# Designing an antibody against a TusA family sulfurtransferase

The target is a sulfurtransferase TusA family protein: MIDDTLDCTGLMCPMPIVKLAKKMKEMESGKVLELVADDVGSKEDVPAWCNRTGNELVDQKEEGGKFIYYVKKK

The starting antibody Fv, numbered sequentially along each chain: VH: EVQLVESGGGLVQPGGSLRLSCAASGFTILYYLIHWVRQAPGKGLEWVARILPFVGLTRYADSVKGRFTISADTSKNTAYLQMNSLRAEDTAVYYCAKDPYGSGENDEDVWGQGTLVTVSS VL: DIQMTQSPSSLSASVGDRVTITCRASQDLSFSYRNYLAWYQQKPGKAPKLLIYWASKLASGVPSRFSGSGSGTDFTLTISSLQPEDFATYYCQQYYYYPITFGQGTKVEIK

All structures and outcomes here are computed predictions, and none has been checked by experiment.

## The VL loops and their VH neighbours

Problem 1: Is VL F31H a gain or a loss for binding?

Solution: A predicted gain. VL F31 lies against target D38, E62, G65 and F67. Histidine keeps G65 and F67, trades the acidic pair for target V40, and hydrogen bonds to the G65 backbone. A ring that can both pack and bond probably suits this exposed backbone. The mutation joins the baseline, the best design so far, on which each new trial builds.

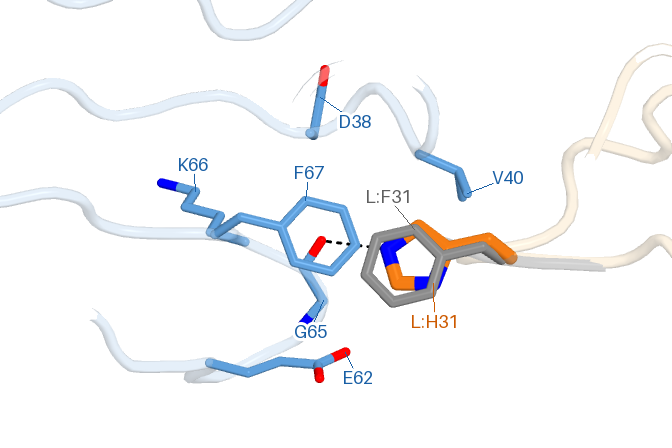
VL F31H near target D38, V40, G65 and F67, with the old side chain gray, the new one orange and target residues blue. Here and below, any dashes link polar atoms that lie close in one sampled model; the discussion ignores those that don't recur across predictions.

Problem 2: Up, down or flat: how does VL Y36K affect binding?

Solution: Far down, by prediction. VL Y36 rests on target V40 and hydrogen bonds to its backbone and to target D39. With lysine, the antibody has no reliable placement. A positive charge looks attractive beside aspartate, but a flexible chain apparently cannot replace a ring holding a hydroxyl in position.

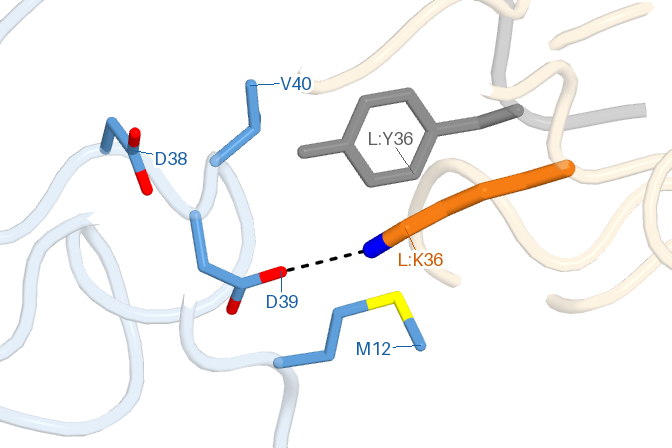
VL Y36K with target M12, D38, D39 and V40.

Problem 3: Is combining VH R50Y, VL S32T and VL Y96P deleterious to binding?

Solution: Yes, it is predicted to be severely so. In the baseline, VH R50 forms a salt bridge with target D45, VL S32 grazes target G65, and VL Y96 leans on target V40. The variant's pose is uncertain. Losing the charge pair or constraining a loop with proline could be responsible, but the effects cannot be separated.

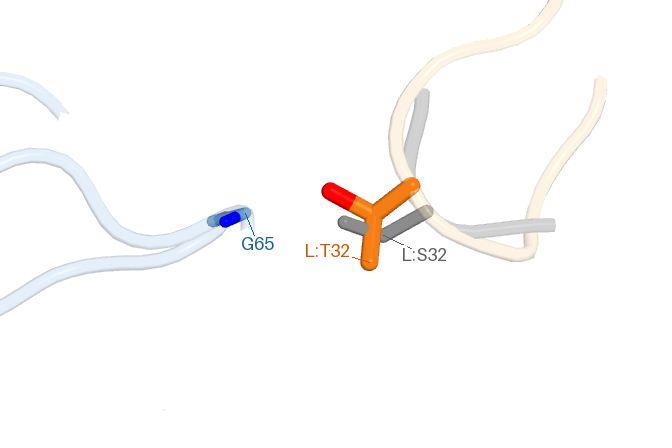
VL S32T near target G65, with the variant laid onto the earlier design's pose.

## The patches around target V18 and D38

Problem 4: Should I expect VH F54D to boost binding?

Solution: No, expect a decline. VH F54 covers V18, A21 and K22 on a target helix, whereas aspartate only brushes V18. Despite the lysine, this patch seems to want a broad nonpolar surface more than a short acid.

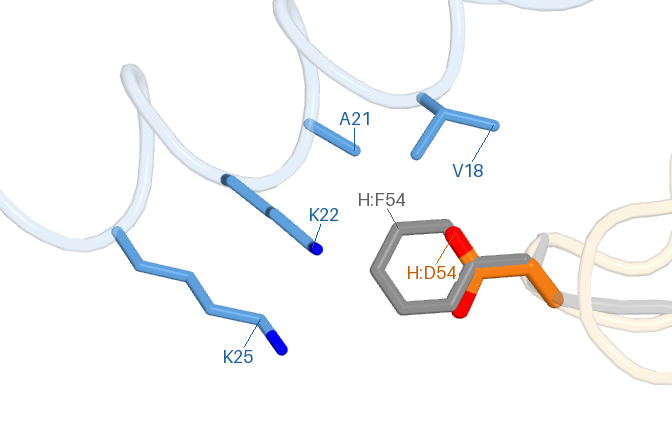
VH F54D beside target V18, A21, K22 and K25.

Problem 5: Do VH L33N, VH G102L and VL Y36R add up to a gain or a loss?

Solution: A large predicted loss. Beforehand, VH L33 sits against target P14, VH G102 skims target M12 through M15, and VL Y36 bonds to target D39 and V40. Afterwards, no dependable pose emerges. Trial 2 makes the missing tyrosine a suspect, though this trial cannot assign blame.

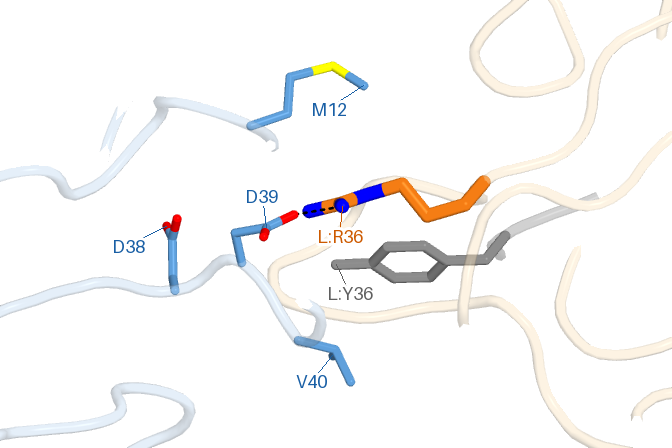
VL Y36R with target M12, D38, D39 and V40.

Problem 6: Does VL R34L send binding up, send it down or leave it flat?

Solution: Down, as modelled. VL R34 forms a salt bridge with target D38. Leucine gives that up and settles against target M12, while VH Y101 loses its own M12 contact. Changing which residue covers the methionine probably does not repay the lost charge pair.

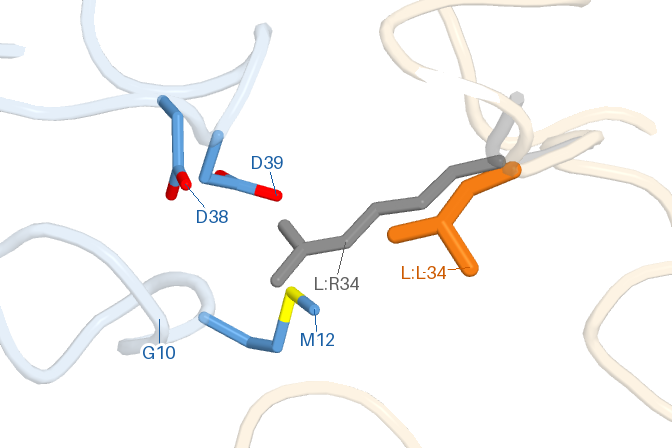
VL R34L near target G10, M12, D38 and D39.

## CDR-H2 and the surface from target E44 to R52

Problem 7: Are VH F54R, VH G56S and VL Y98Q together deleterious?

Solution: Yes, strongly, in the prediction. The baseline has VH F54 on the target V18 patch, with only glancing contacts from VH G56 to target R52 and from VL Y98 to target E44. The variant cannot be placed with confidence. Removing the phenylalanine ring may contribute, as in trial 4, but so may either companion mutation.

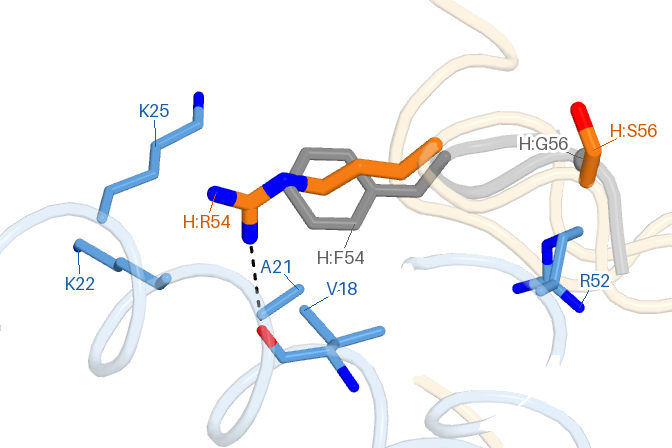
VH F54R and VH G56S with target V18, A21, K22 and R52.

Problem 8: Is VH L57E likely to boost binding?

Solution: No, expect a steep decline. VH L57 nestles against target D45 and A48. Glutamate instead forms a salt bridge with target R52, while VH R59 loses both its salt bridge and its backbone hydrogen bond to target E44. The new charge pair apparently costs more in packing and neighbouring contacts than it brings.

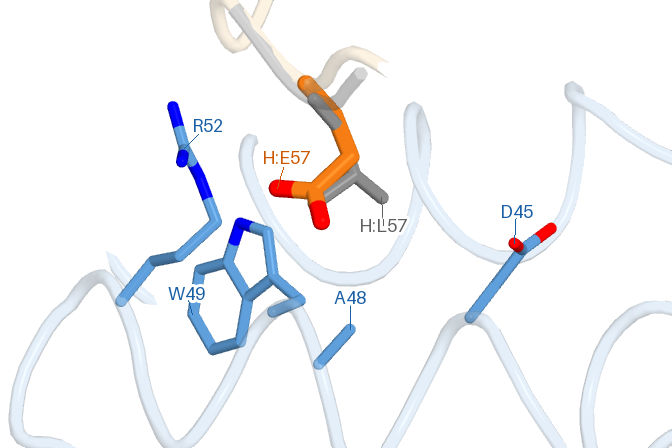
VH L57E among target D45, A48, W49 and R52.

Problem 9: Would you call VH G56R with VL Y36F and VL Y98R a gain or a loss?

Solution: A heavy computed loss. VL R98 turns a faint contact with target E44 into salt bridges with E44 and D45. However, VH R56 puts a positive charge beside target R52, and VL F36, lacking the hydroxyl, leaves target D39 and V40 for M12. VH F54 also loses target K22, VH R59 its bond to the target E44 backbone, and VL H31 its contact with target V40. Repulsion and lost contacts plausibly outweigh the new bridges.

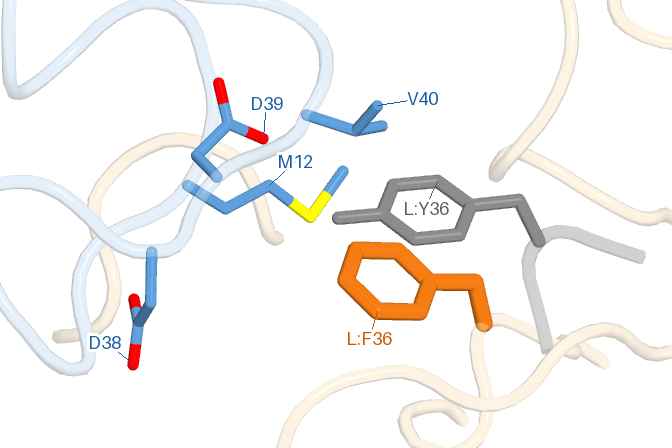
VL Y36F with target M12, D38, D39 and V40.

Problem 10: Up, down or flat for VH L57R?

Solution: Predicted binding is sharply down. Leucine's fit against target D45 and A48 gives way to an unresolved pose. Since both an acid and a base fare badly here, the position probably needs nonpolar packing.

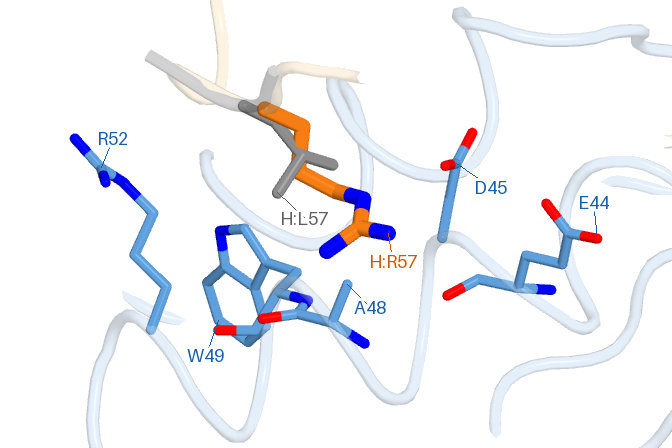
VH L57R near target D45, A48, W49 and R52, with the variant laid onto the earlier design's pose.

## CDR-H3 and the VH face

Problem 11: Is the combination of VH R50T, VH D99P and VH G102S deleterious?

Solution: Yes, the modelled damage is large. VH T50 loses the salt bridge to target D45, and VH P99 loses a light contact with target C13. VH S102 engages target M12 more firmly than glycine does, but the bridge from VH R59 to target E44 disappears. Releasing the acidic patch is a plausible cause, though no mutation is isolated.

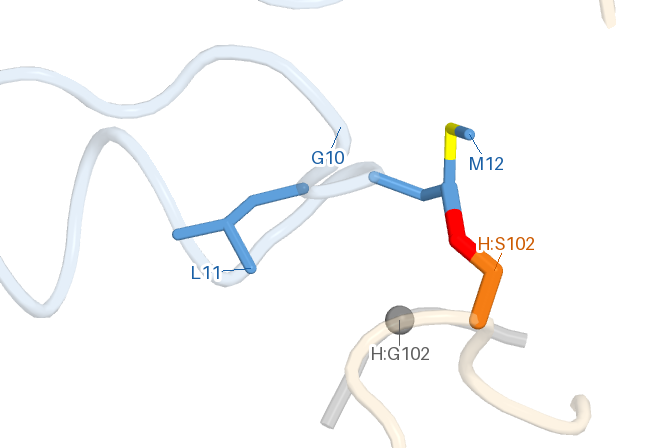
VH G102S near target G10, L11 and M12, with the old binder laid onto the new pose.

Problem 12: Should I expect a boost from VH V55W?

Solution: No, expect a major decline. VH V55 touches target W49, and its backbone hydrogen bonds to target R52. Tryptophan keeps both and reaches target I17, V18 and A21. But the pose shifts: VH F54 loses target V18 and A21, and VH Y31 loses target K22. The big ring seems to win its contacts by displacing its neighbours.

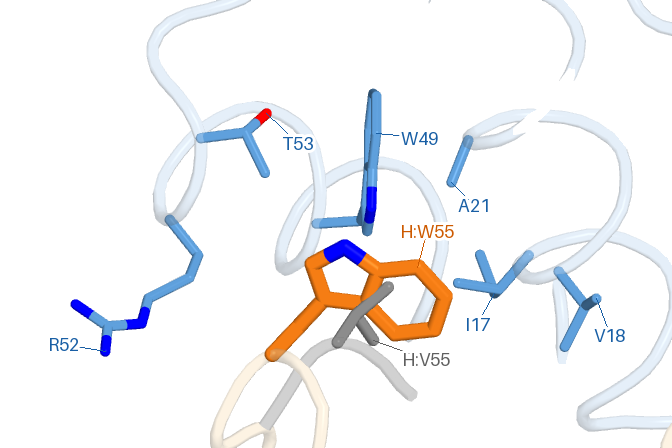
VH V55W among target I17, V18, A21, W49 and R52.

Problem 13: Is VH G102F a gain or a loss?

Solution: Seemingly neither; the prediction is a wash. Glycine skims target M12 through M15, and phenylalanine merely grazes M12. VH Y101 moves from target M12 to P14 and M15, so the added bulk appears only to rearrange contacts. The baseline keeps glycine.

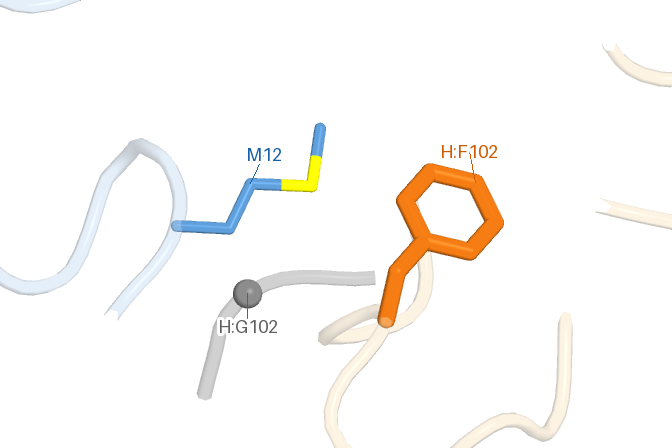
VH G102F beside target M12, with the old binder laid onto the new pose.

Problem 14: With VH R50Y, VH L52F and VL R34P, is binding up, down or flat?

Solution: Far down, as computed. The mutations remove the arginines that pair with target D45 and D38, and enlarge VH L52, which fits against target P14, I17 and V18. No trustworthy pose remains to explain the result, though every trial replacing either arginine has fared worse.

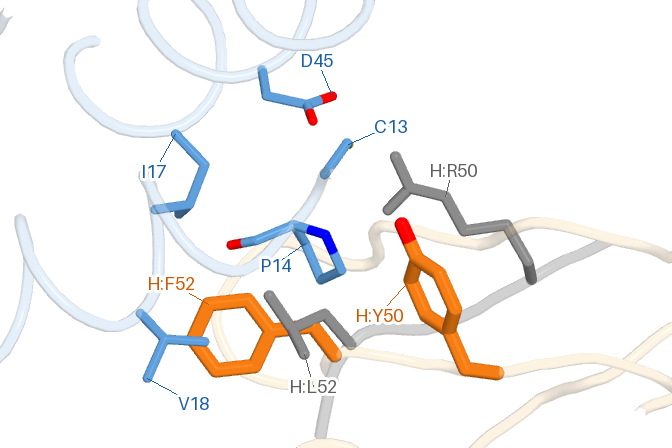
VH L52F and VH R50Y with target P14, I17, V18 and D45.

Problem 15: Is VH V55I deleterious to binding?

Solution: Yes, it is predicted to be. Isoleucine retains the contacts with target W49 and R52 and adds I17. VL R34 gains a hydrogen bond to the target D38 backbone, while VH R59 loses its bond to the target E44 backbone. These exchanges do not clearly explain the decline, but alongside tryptophan they suggest little room beyond valine.

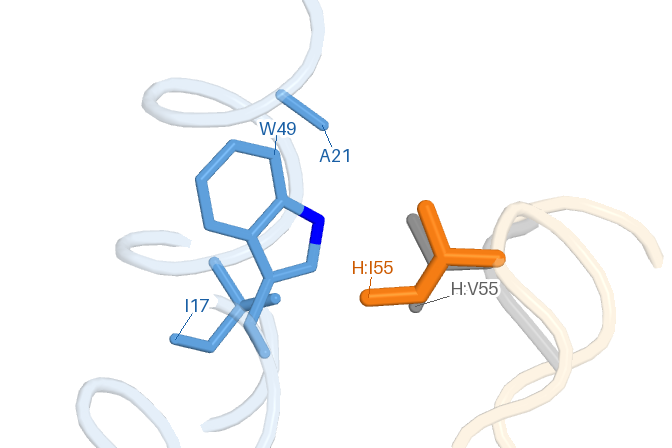
VH V55I near target I17, A21 and W49.

## Around CDR-H1 and CDR-L1

Problem 16: Should I expect VH L33N alone to boost binding?

Solution: Yes, a boost is predicted. Leucine presses on target P14, whereas asparagine only brushes C13 and P14. VL R34 gains packing with target M12 and a bond to the D38 backbone, and VL Y98 settles onto target E44. Meanwhile, VH R59 loses its bond to the target E44 backbone and its bridge to D45, and VH Y101 leaves target M12.

The interface may be seating itself better, but these mixed changes offer no clear cause. The mutation enters the baseline despite its part in trial 5: a poor combination can hide a useful change.

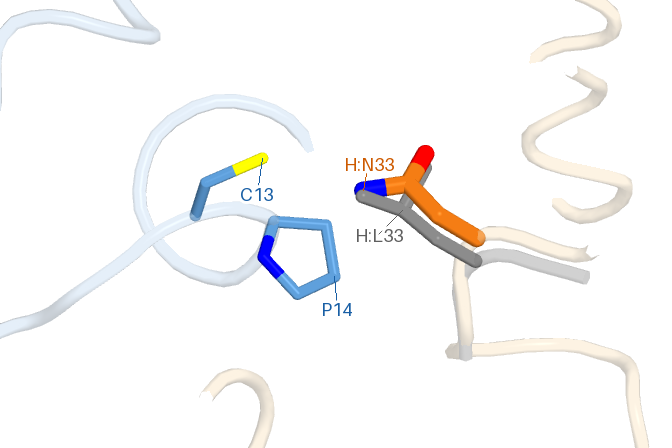
VH L33N beside target C13 and P14.

Problem 17: Are VH Y32T, VH E105G and VL S32N together a gain or a loss?

Solution: A predicted gain, and all are carried forward. VL S32 hardly reaches target G65, while asparagine rests against it and hydrogen bonds to its backbone. VH position 32 still only grazes target P14, and VH position 105 has no stable target contact before or after. The longer amide offers the most visible explanation, but it is not tested alone.

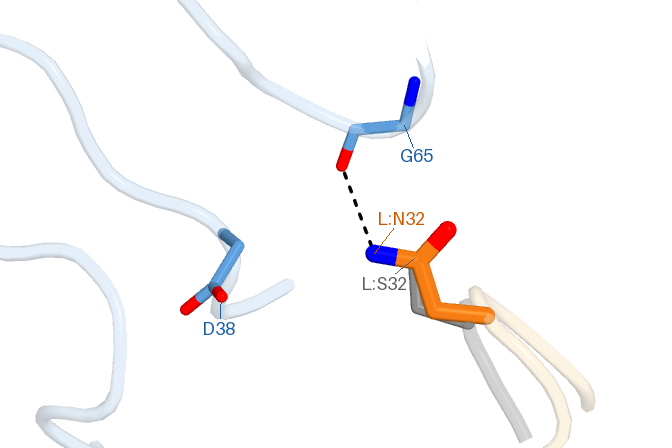
VL S32N near target D38 and G65.

## The interface as a whole

The best design carries VH Y32T, L33N and E105G with VL F31H and S32N. Its interface is confidently modelled, and it is predicted to be far better than the start.

Final design: VH: EVQLVESGGGLVQPGGSLRLSCAASGFTILYTNIHWVRQAPGKGLEWVARILPFVGLTRYADSVKGRFTISADTSKNTAYLQMNSLRAEDTAVYYCAKDPYGSGGNDEDVWGQGTLVTVSS VL: DIQMTQSPSSLSASVGDRVTITCRASQDLSHNYRNYLAWYQQKPGKAPKLLIYWASKLASGVPSRFSGSGSGTDFTLTISSLQPEDFATYYCQQYYYYPITFGQGTKVEIK

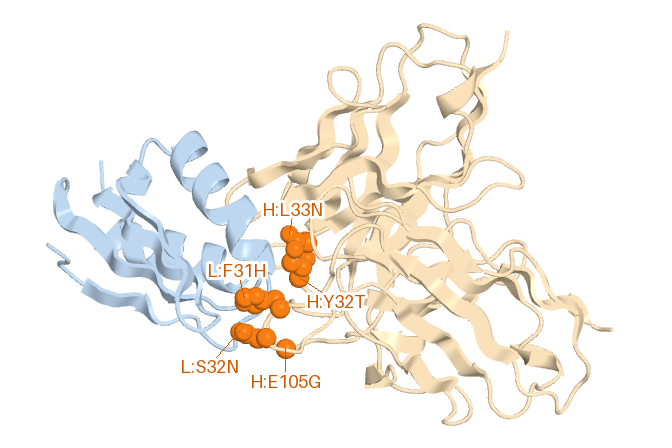
The final complex, with the target pale blue, the binder pale orange and side chains that differ from the start as orange spheres.

On the target's helices, the predictions favor nonpolar side chains of the right size. The rings of VH Y31 and F54 cover target V18 and K22, while VH L52, V55 and L57 fit along target P14, I17, A48 and W49. At the acidic sites they favor arginines, with VH R50 on target D45, VH R59 on target E44 and VL R34 on target D38.

Near exposed backbone, they favor side chains that both pack and hydrogen bond: VL Y36 at target D39 and V40, and VL H31 and probably N32 at target G65. VL W54 and Y96 add aromatic cover for target M12 and V40, respectively, and VL Y97 and Y98 for target E44. At VH position 33, asparagine is preferred to leucine.

The predictions argue against charge at VH positions 54 and 57, extra bulk at VH position 55, and replacing VL Y36 or the bridging arginines. Against this target, they tend to favor a new contact when the surrounding packing survives it.